Student: The target is a HAMP domain-containing histidine kinase from Thermoplasmata, possibly just one domain of it: MKRVLEEERRFKMDTAHYFFNPITIAKGYLHLAMEEAPDECKKKIESAYHAITRVEKVVKNVTQRGEIRE

The starting nanobody, numbered sequentially along its chain, is: QVQLVESGGGLVQAGGSLRLSCAASGSISDIDMEGWYRQAPGKQRELVAAINSKGQTYYADSVKGRFTLSRDNAKNTVYLQMNSLKPEDTAVYYCNVDDGRIYWGQGTQVTVSS

Modelled complex:
Amino acid sequence: MKRVLEEERRFKMDTAHYFFNPITIAKGYLHLAMEEAPDECKKKIESAYHAITRVEKVVKNVTQRGEIRE
Amino acid sequence: QVQLVESGGGLVQAGGSLRLSCAASGSISDIDMEGWYRQAPGKQRELVAAINSKGQTYYADSVKGRFTLSRDNAKNTVYLQMNSLKPEDTAVYYCNVDDGRIYWGQGTQVTVSS
């Protein structure tokens, strides 16, 4: 019982930590792209940004609720 | 209209420290992410550090262990503590805020002399 609960807690922490960095890097460089890119590229950049925010929501739901959904 | 104001830049010798501040003026909604970027002479702007609404922090490998990001929610201000500065840290530092809309500061110069 105690061992299983601790393993689950460690998994949630590791998963959140593991995905936070690449998500943050992606969002950070999408912020730069939005600032620097020509207007005709901005719709594509917004699409990429929305995609990564959807991934972020899934990771949050997995780490907090154990559910693979947005 | 929201404006971000960076401060705390300057000239410092290698091994020294500086503390940058990014203060928001105007109305900002729930903040999703705040970050510091830098642009060294002849280089492209790069992500240095970021903090999310939960207080989780990211640091680029080149600054990890030397730079610390923190947020004062009461003042709507993010701080970047820069320790053990190196000449390679010389750059204009920009803050960025994302509350669903993206805001950039004007930049503050950091110069590290050997």
């Amino acid at each position: 019982m105690k061992r299983v609960l601790e393993e689950e807690r460690r998994f949630k922490m590791d998963t959140a930590h593991y995905f936070f960095n690449p998500i943050t890097i992606a969002k950070g460089y999408l912020h730069l792209a939005m600032e620097e890119a020509p207007d005709e590229c901005k719709k594509k950049i917004e699409s990429a940004y929305h995609a990564i925010t959807r991934v972020e929501k899934v990771v949050k739901n997995v780490t907090q609720r154990g559910e693979i959904r947005e | 209209q929201v404006q971000l104001v960076e401060s705390g830049g300057g000239l410092v010798q290698a091994g020294g420290s500086l503390r940058l501040s990014c203060a928001a003026s105007g109305s900002i909604s729930d903040i999703d992410m705040e970050g510091w970027y830098r642009q060294a002479p002849g280089k492209q702007r790069e992500l240095v550090a970021a903090i999310n609404s939960k207080g989780q922090t990211y640091y680029a490998d080149s600054v990890k262990g030397r730079f610390t990001l923190s947020r004062d929610n009461a003042k709507n201000t993010v701080y970047l503590q820069m320790n053990s500065l190196k000449p390679e840290d010389t750059a204009v530092y920009y803050c960025n805020v994302d509350d669903g809309r993206i805001y950039w500061g004007q930049g503050t110069q950091v110069t590290v002399s050997s």

Tutor: Every structure and outcome here is a prediction, and none comes from measurement.

Student: What do T57W and Y58V do together in CDR2?

Tutor: Predicted binding is weaker, so the starting nanobody remains the parent. Its Y58 lies against the target's F20, N21, T24 and I25, and the smaller valine no longer reaches F20. W57 only grazes the target's N21. Losing the ring at 58 may be the cost, but the two mutations cannot be separated.

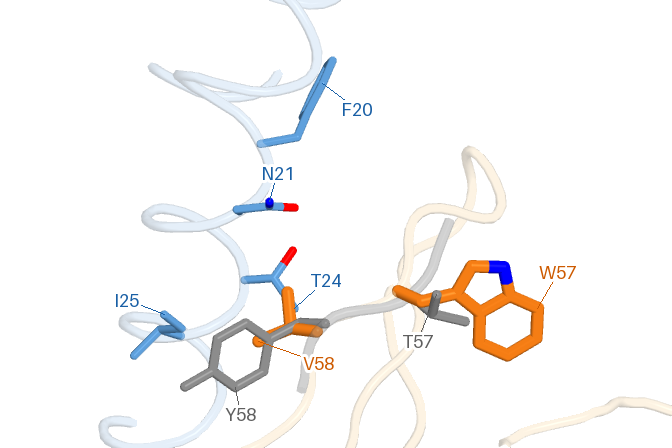
Binder mutations Y58V and T57W by target F20, N21, T24 and I25, with old side chains gray, new ones orange and target residues blue. Each close-up shows one of several predicted models, with close polar atoms joined by dashes; the discussion ignores those that don't recur across predictions.

Student: What about K54M, in the same loop?

Tutor: It is computed to be favorable, and this design becomes the parent. The lysine hardly meets the target's K60 and Q64, whereas methionine settles against F20 and K60. The binder's N52 and Y58 give up their packing on F20, and Y58 also leaves N21. Methionine probably suits a surface made of an aromatic ring and a lysine's hydrocarbon stem, and it removes a positive charge near K60.

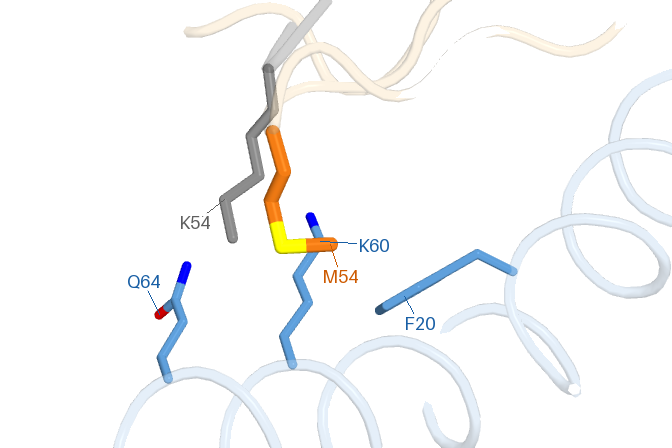
Binder mutation K54M with target F20, K60 and Q64.

Student: And Y58F with I102A in CDR3?

Tutor: Predicted binding is about the same, and neither is kept. F58 retains the target's T24 and I25 and adds N21, while alanine gives up most of the isoleucine's contact with target H31. Both mutations may be tolerated, or a gain may offset a loss.

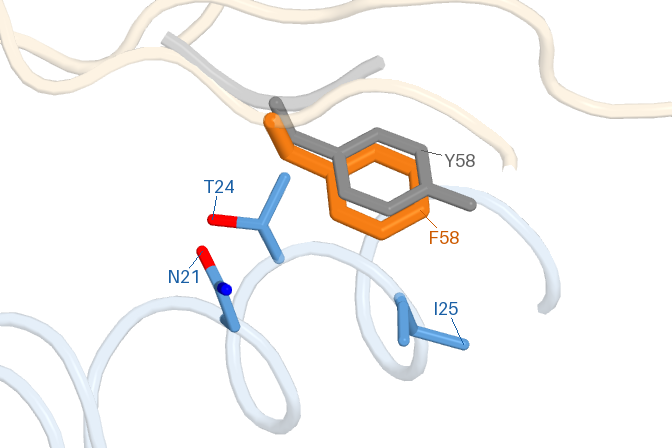
Binder mutation Y58F with target N21, T24 and I25.

Student: How does D32Q in CDR1 fare?

Tutor: The model sees no real change, so the parent stays. In this parent, D32 only brushes the target's K27. The longer glutamine hydrogen-bonds to that lysine, but the binder's M33 stops packing against it, which may cancel any benefit.

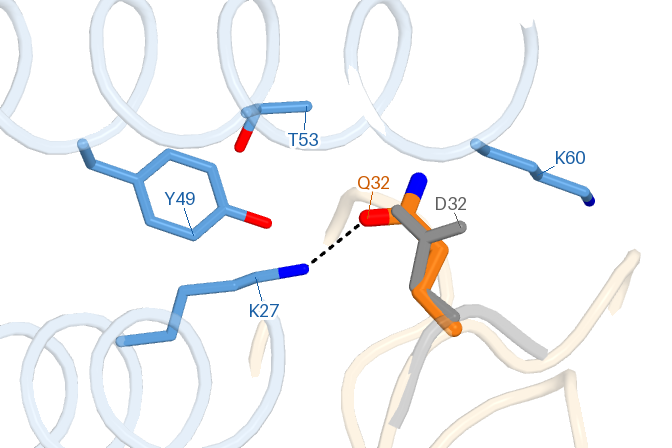
Binder mutation D32Q with target K27, Y49, T53 and K60.

Student: What happens with S53L and Y58W?

Tutor: This design is more likely to bind, by the model, and both mutations join K54M in the new parent. Serine scarcely reaches the target's K60, while leucine rests against E56 and K60, presumably on their hydrocarbon stems. Tryptophan keeps the tyrosine's contacts with target T24 and I25 and extends to N21. Both cover more surface, so neither can take the credit alone.

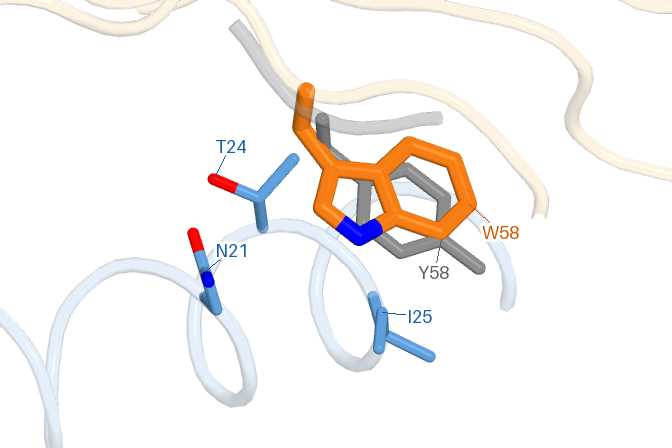
Binder mutation Y58W with target N21, T24 and I25.

Student: Back in CDR1, what does M33F do?

Tutor: It leaves predicted binding about level and is not carried forward. Like methionine, phenylalanine lies on the target's K27 and H31, and it also meets G28. However, the binder's Y37 loses its hydrogen bond to H31. The site seems to accept either hydrophobic side chain.

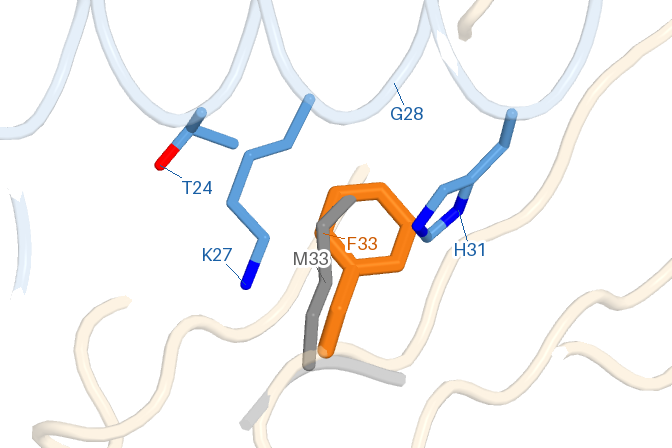
Binder mutation M33F with target T24, K27, G28 and H31.

Student: How about D32G with L53E?

Tutor: The pair is computed to be unfavorable. Glycine loses the aspartate's faint contacts with the target's K27 and E56. The binder's E53 forms a salt bridge with target K60 but gives up the leucine's packing on E56. A carboxylate so near E56 may be unwelcome, though glycine could also loosen CDR1.

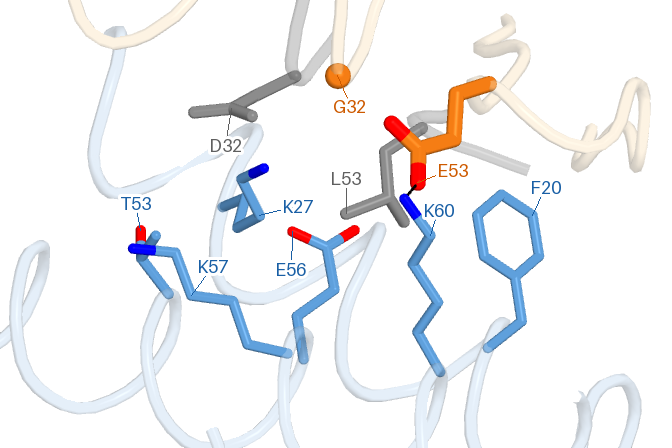
Binder mutations L53E and D32G with target F20, K27, E56 and K60.

Student: And M54I?

Tutor: The prediction hardly moves, and methionine stays. In the parent, M54 spans the target's F20, K60, T63 and Q64. Isoleucine keeps only F20 and K60, which suggests that these are the important part of the patch.

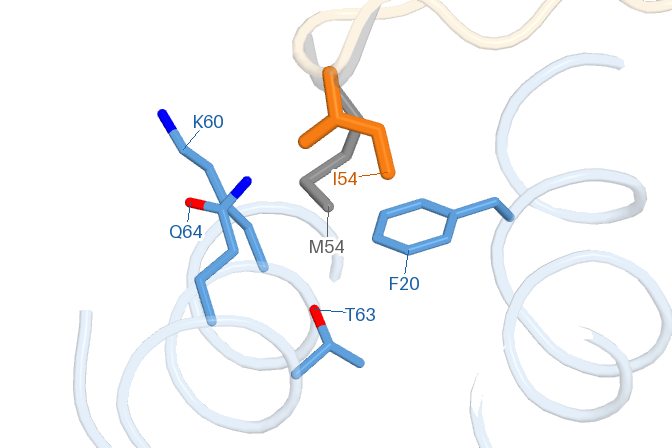
Binder mutation M54I with target F20, K60, T63 and Q64.

Student: What comes of D32N?

Tutor: It is computed to be neutral and is not kept. Asparagine skims the target's K27 and E56 just as aspartate does. Together with the glutamine result, this suggests that the negative charge at binder position 32 contributes little overall.

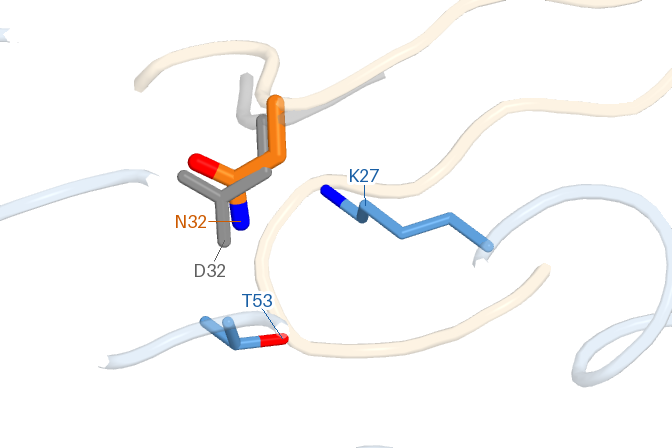
Binder mutation D32N with target K27 and T53.

Student: What does I102H do in CDR3?

Tutor: Predicted binding is weaker. Isoleucine sits against the target's H31 and M34, and histidine keeps both while adding Y49, so the contacts do not explain the result. A polar ring may be costly to bury there.

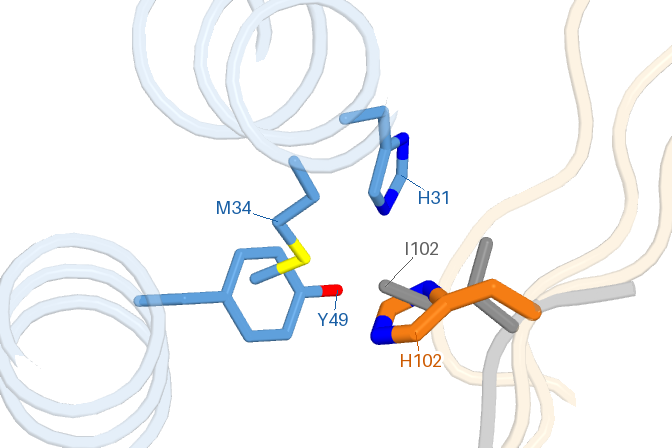
Binder mutation I102H with target H31, M34 and Y49.

Student: How do N52F and L53Y fare together?

Tutor: By the model, this design is far less likely to bind. N52 makes only glancing contacts, whereas F52 presses on the target's F20, I23 and E56. Y53 keeps K60 but trades E56 for F20. Meanwhile, the binder's M54 loses both F20 and K60, so the new rings appear to crowd it off its patch.

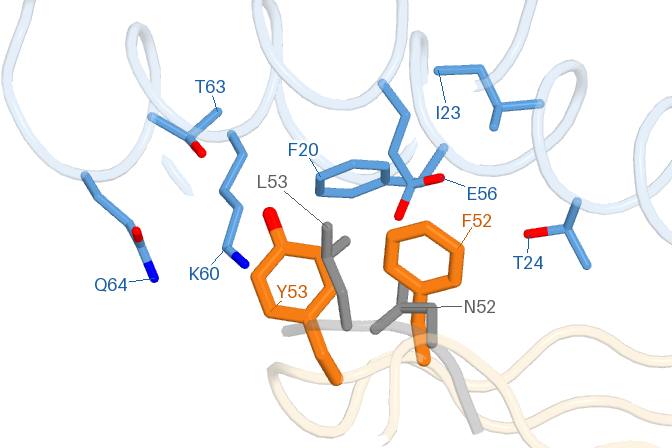
Binder mutations L53Y and N52F with target F20, I23, E56 and K60.

Student: What about D32H with A50E?

Tutor: They are computed to be strongly unfavorable. In the parent, D32 lightly touches the target's K27 and E56, and A50 just reaches T24. The model cannot place the mutated nanobody with confidence, so there are no new contacts to interpret. A glutamate may be hard to fit where alanine was, but that is a guess.

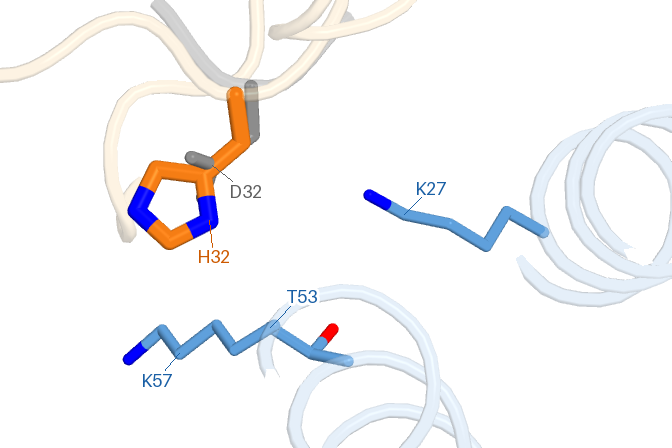
Binder mutation D32H with target K27, T53 and K57.

Student: And D98F in CDR3?

Tutor: This mutation makes predicted binding weaker. The binder's D98 packs against the target's H31 and Y49 and hydrogen-bonds to both. Phenylalanine preserves the packing but cannot make those bonds, and the binder's Y37 also loses its bond to H31. The binder's D32 picks up Y49 and K27, apparently without making up the loss.

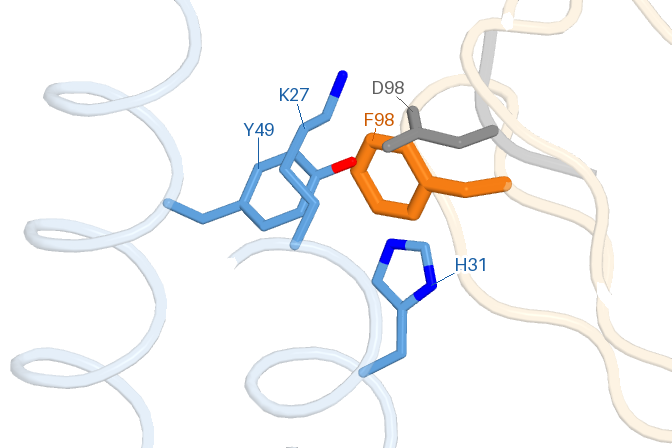
Binder mutation D98F with target K27, H31 and Y49.

Student: What does the nearby N96D do?

Tutor: Predicted binding is essentially unchanged, so asparagine stays. Either side chain hydrogen-bonds to the target's H31, suggesting that a small polar group serves here with or without a charge. Elsewhere, the binder's Y37 loses its bond to the backbone of target G28, while L47 gains contact with that glycine.

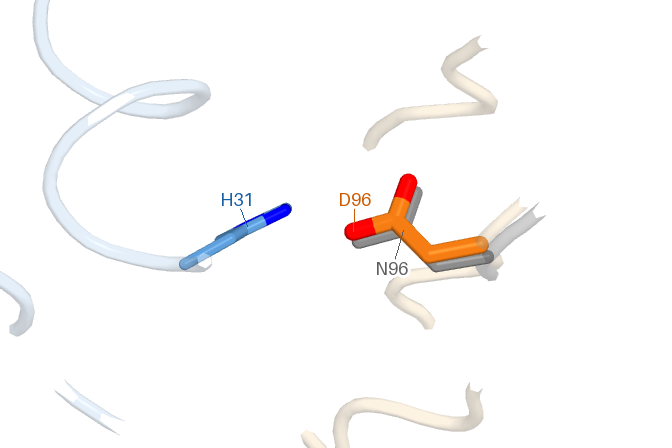
Binder mutation N96D with target H31.

Student: What happens with M54G and W58F?

Tutor: The design is less likely to bind, by the model. Glycine makes a backbone hydrogen bond to the target's Q64 but has no side chain to cover F20, K60 and T63. F58 holds T24 and I25 and lets go of N21. I suspect the loss of methionine matters more, though the pairing leaves that open.

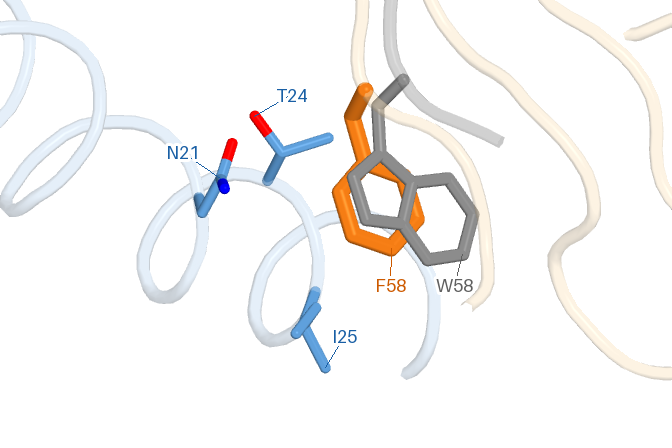
Binder mutation W58F with target N21, T24 and I25.

Student: How does Q56Y in CDR2 turn out?

Tutor: It is computed to be unfavorable. The binder's glutamine only grazes target F20, while tyrosine packs against F20 and N21 and hydrogen-bonds to N21. Those contacts look like gains and do not account for the outcome.

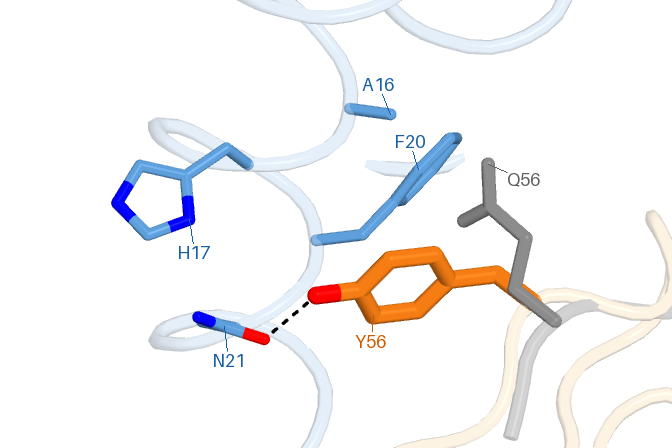
Binder mutation Q56Y with target A16, H17, F20 and N21.

Student: And M54E with I102T?

Tutor: Predicted binding is much weaker. E54 forms a salt bridge with the target's K60, but the methionine's packing disappears, as does that of the binder's neighboring L53. T102 loses target M34 and scarcely meets H31. Hydrophobic contact is stripped from both loops at once, which could explain the size of the drop.

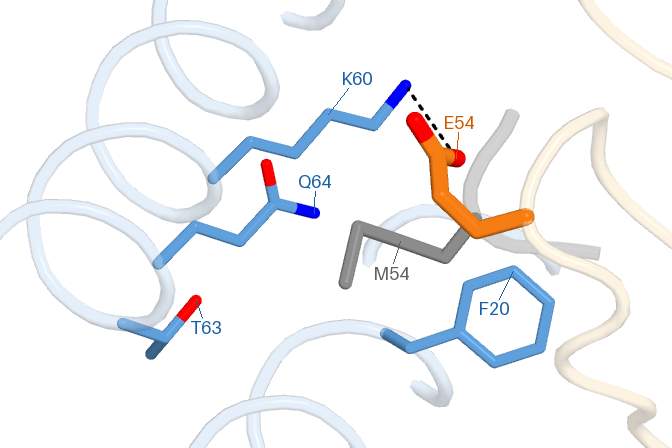
Binder mutation M54E with target F20, K60, T63 and Q64.

Student: What about D98L?

Tutor: It is computed to be highly unfavorable. Leucine touches the target's H31 but loses Y49 and the aspartate's hydrogen bonds. Over in CDR2, the binder's L53 also comes away from target E56 and K60. Both hydrophobic replacements at 98 fare worse, so polar bonding there probably helps seat the nanobody.

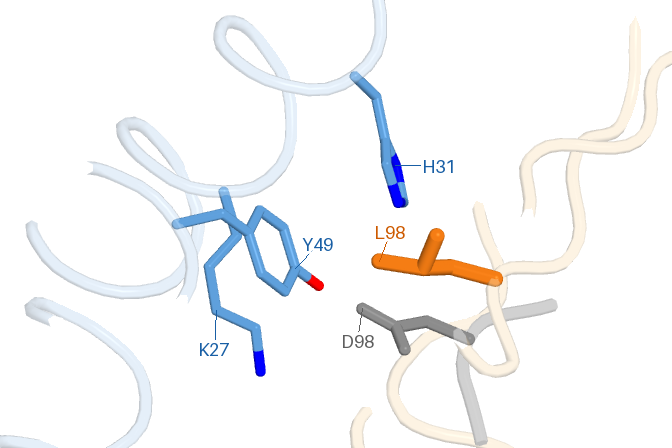
Binder mutation D98L with target K27, H31 and Y49.

Student: How do L53K and M54D fare?

Tutor: Predicted binding is weaker than the parent's. The binder's K53 puts a positive charge beside target K60, and D54 forms a salt bridge with that same residue. The packing of both leucine and methionine is gone. Again, a salt bridge to K60 does not appear to make up for lost hydrophobic contact.

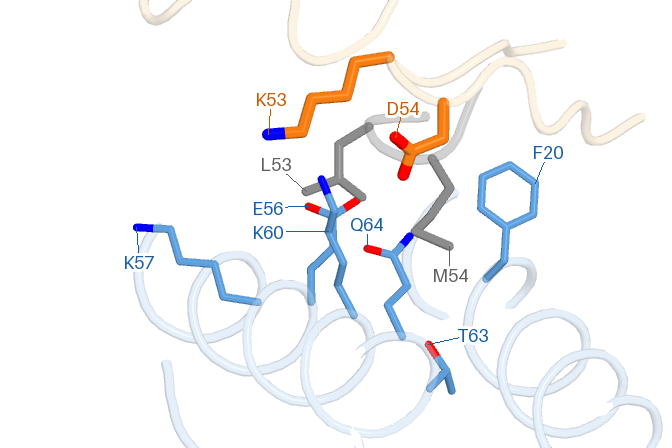
Binder mutations M54D and L53K with target F20, E56, K57 and K60.

Student: Which design is best overall?

Tutor: The one carrying S53L, K54M and Y58W. Its predicted binding is much stronger than the starting nanobody's, although the modelled interface is only moderately confident. Its sequence is: QVQLVESGGGLVQAGGSLRLSCAASGSISDIDMEGWYRQAPGKQRELVAAINLMGQTWYADSVKGRFTLSRDNAKNTVYLQMNSLKPEDTAVYYCNVDDGRIYWGQGTQVTVSS

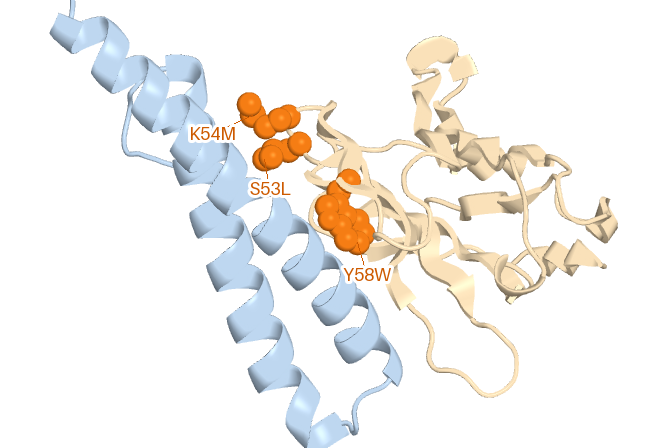
The final complex, with the target pale blue, the binder pale orange and side chains that differ from the start as orange spheres.

Student: So what does this target want from a binder?

Tutor: The predictions favor hydrophobic side chains in CDR2 lying across the target's helices. That means leucine at binder position 53 against E56 and K60, methionine or isoleucine at 54 against F20 and K60, and an aromatic at 58 over N21, T24 and I25, with tryptophan in the best design.

Around the target's H31, they favor hydrogen bonding from aspartate at binder position 98, which also reaches Y49, and from asparagine or aspartate at 96. Methionine or phenylalanine suits 33, and isoleucine at 102 does better than histidine. The binder's framework residues Y37, R45, L47 and W104 cover the target's G28, Y29, H31 and L32, though their importance is untested.

By the same predictions, avoid hydrophobic replacements at binder position 98, tyrosine at 56, and rings at 52 and 53 together. Be wary, too, of charges at 53 or 54: every design that introduces one there is predicted to bind more weakly, even with a salt bridge to K60, although each also carries a second mutation.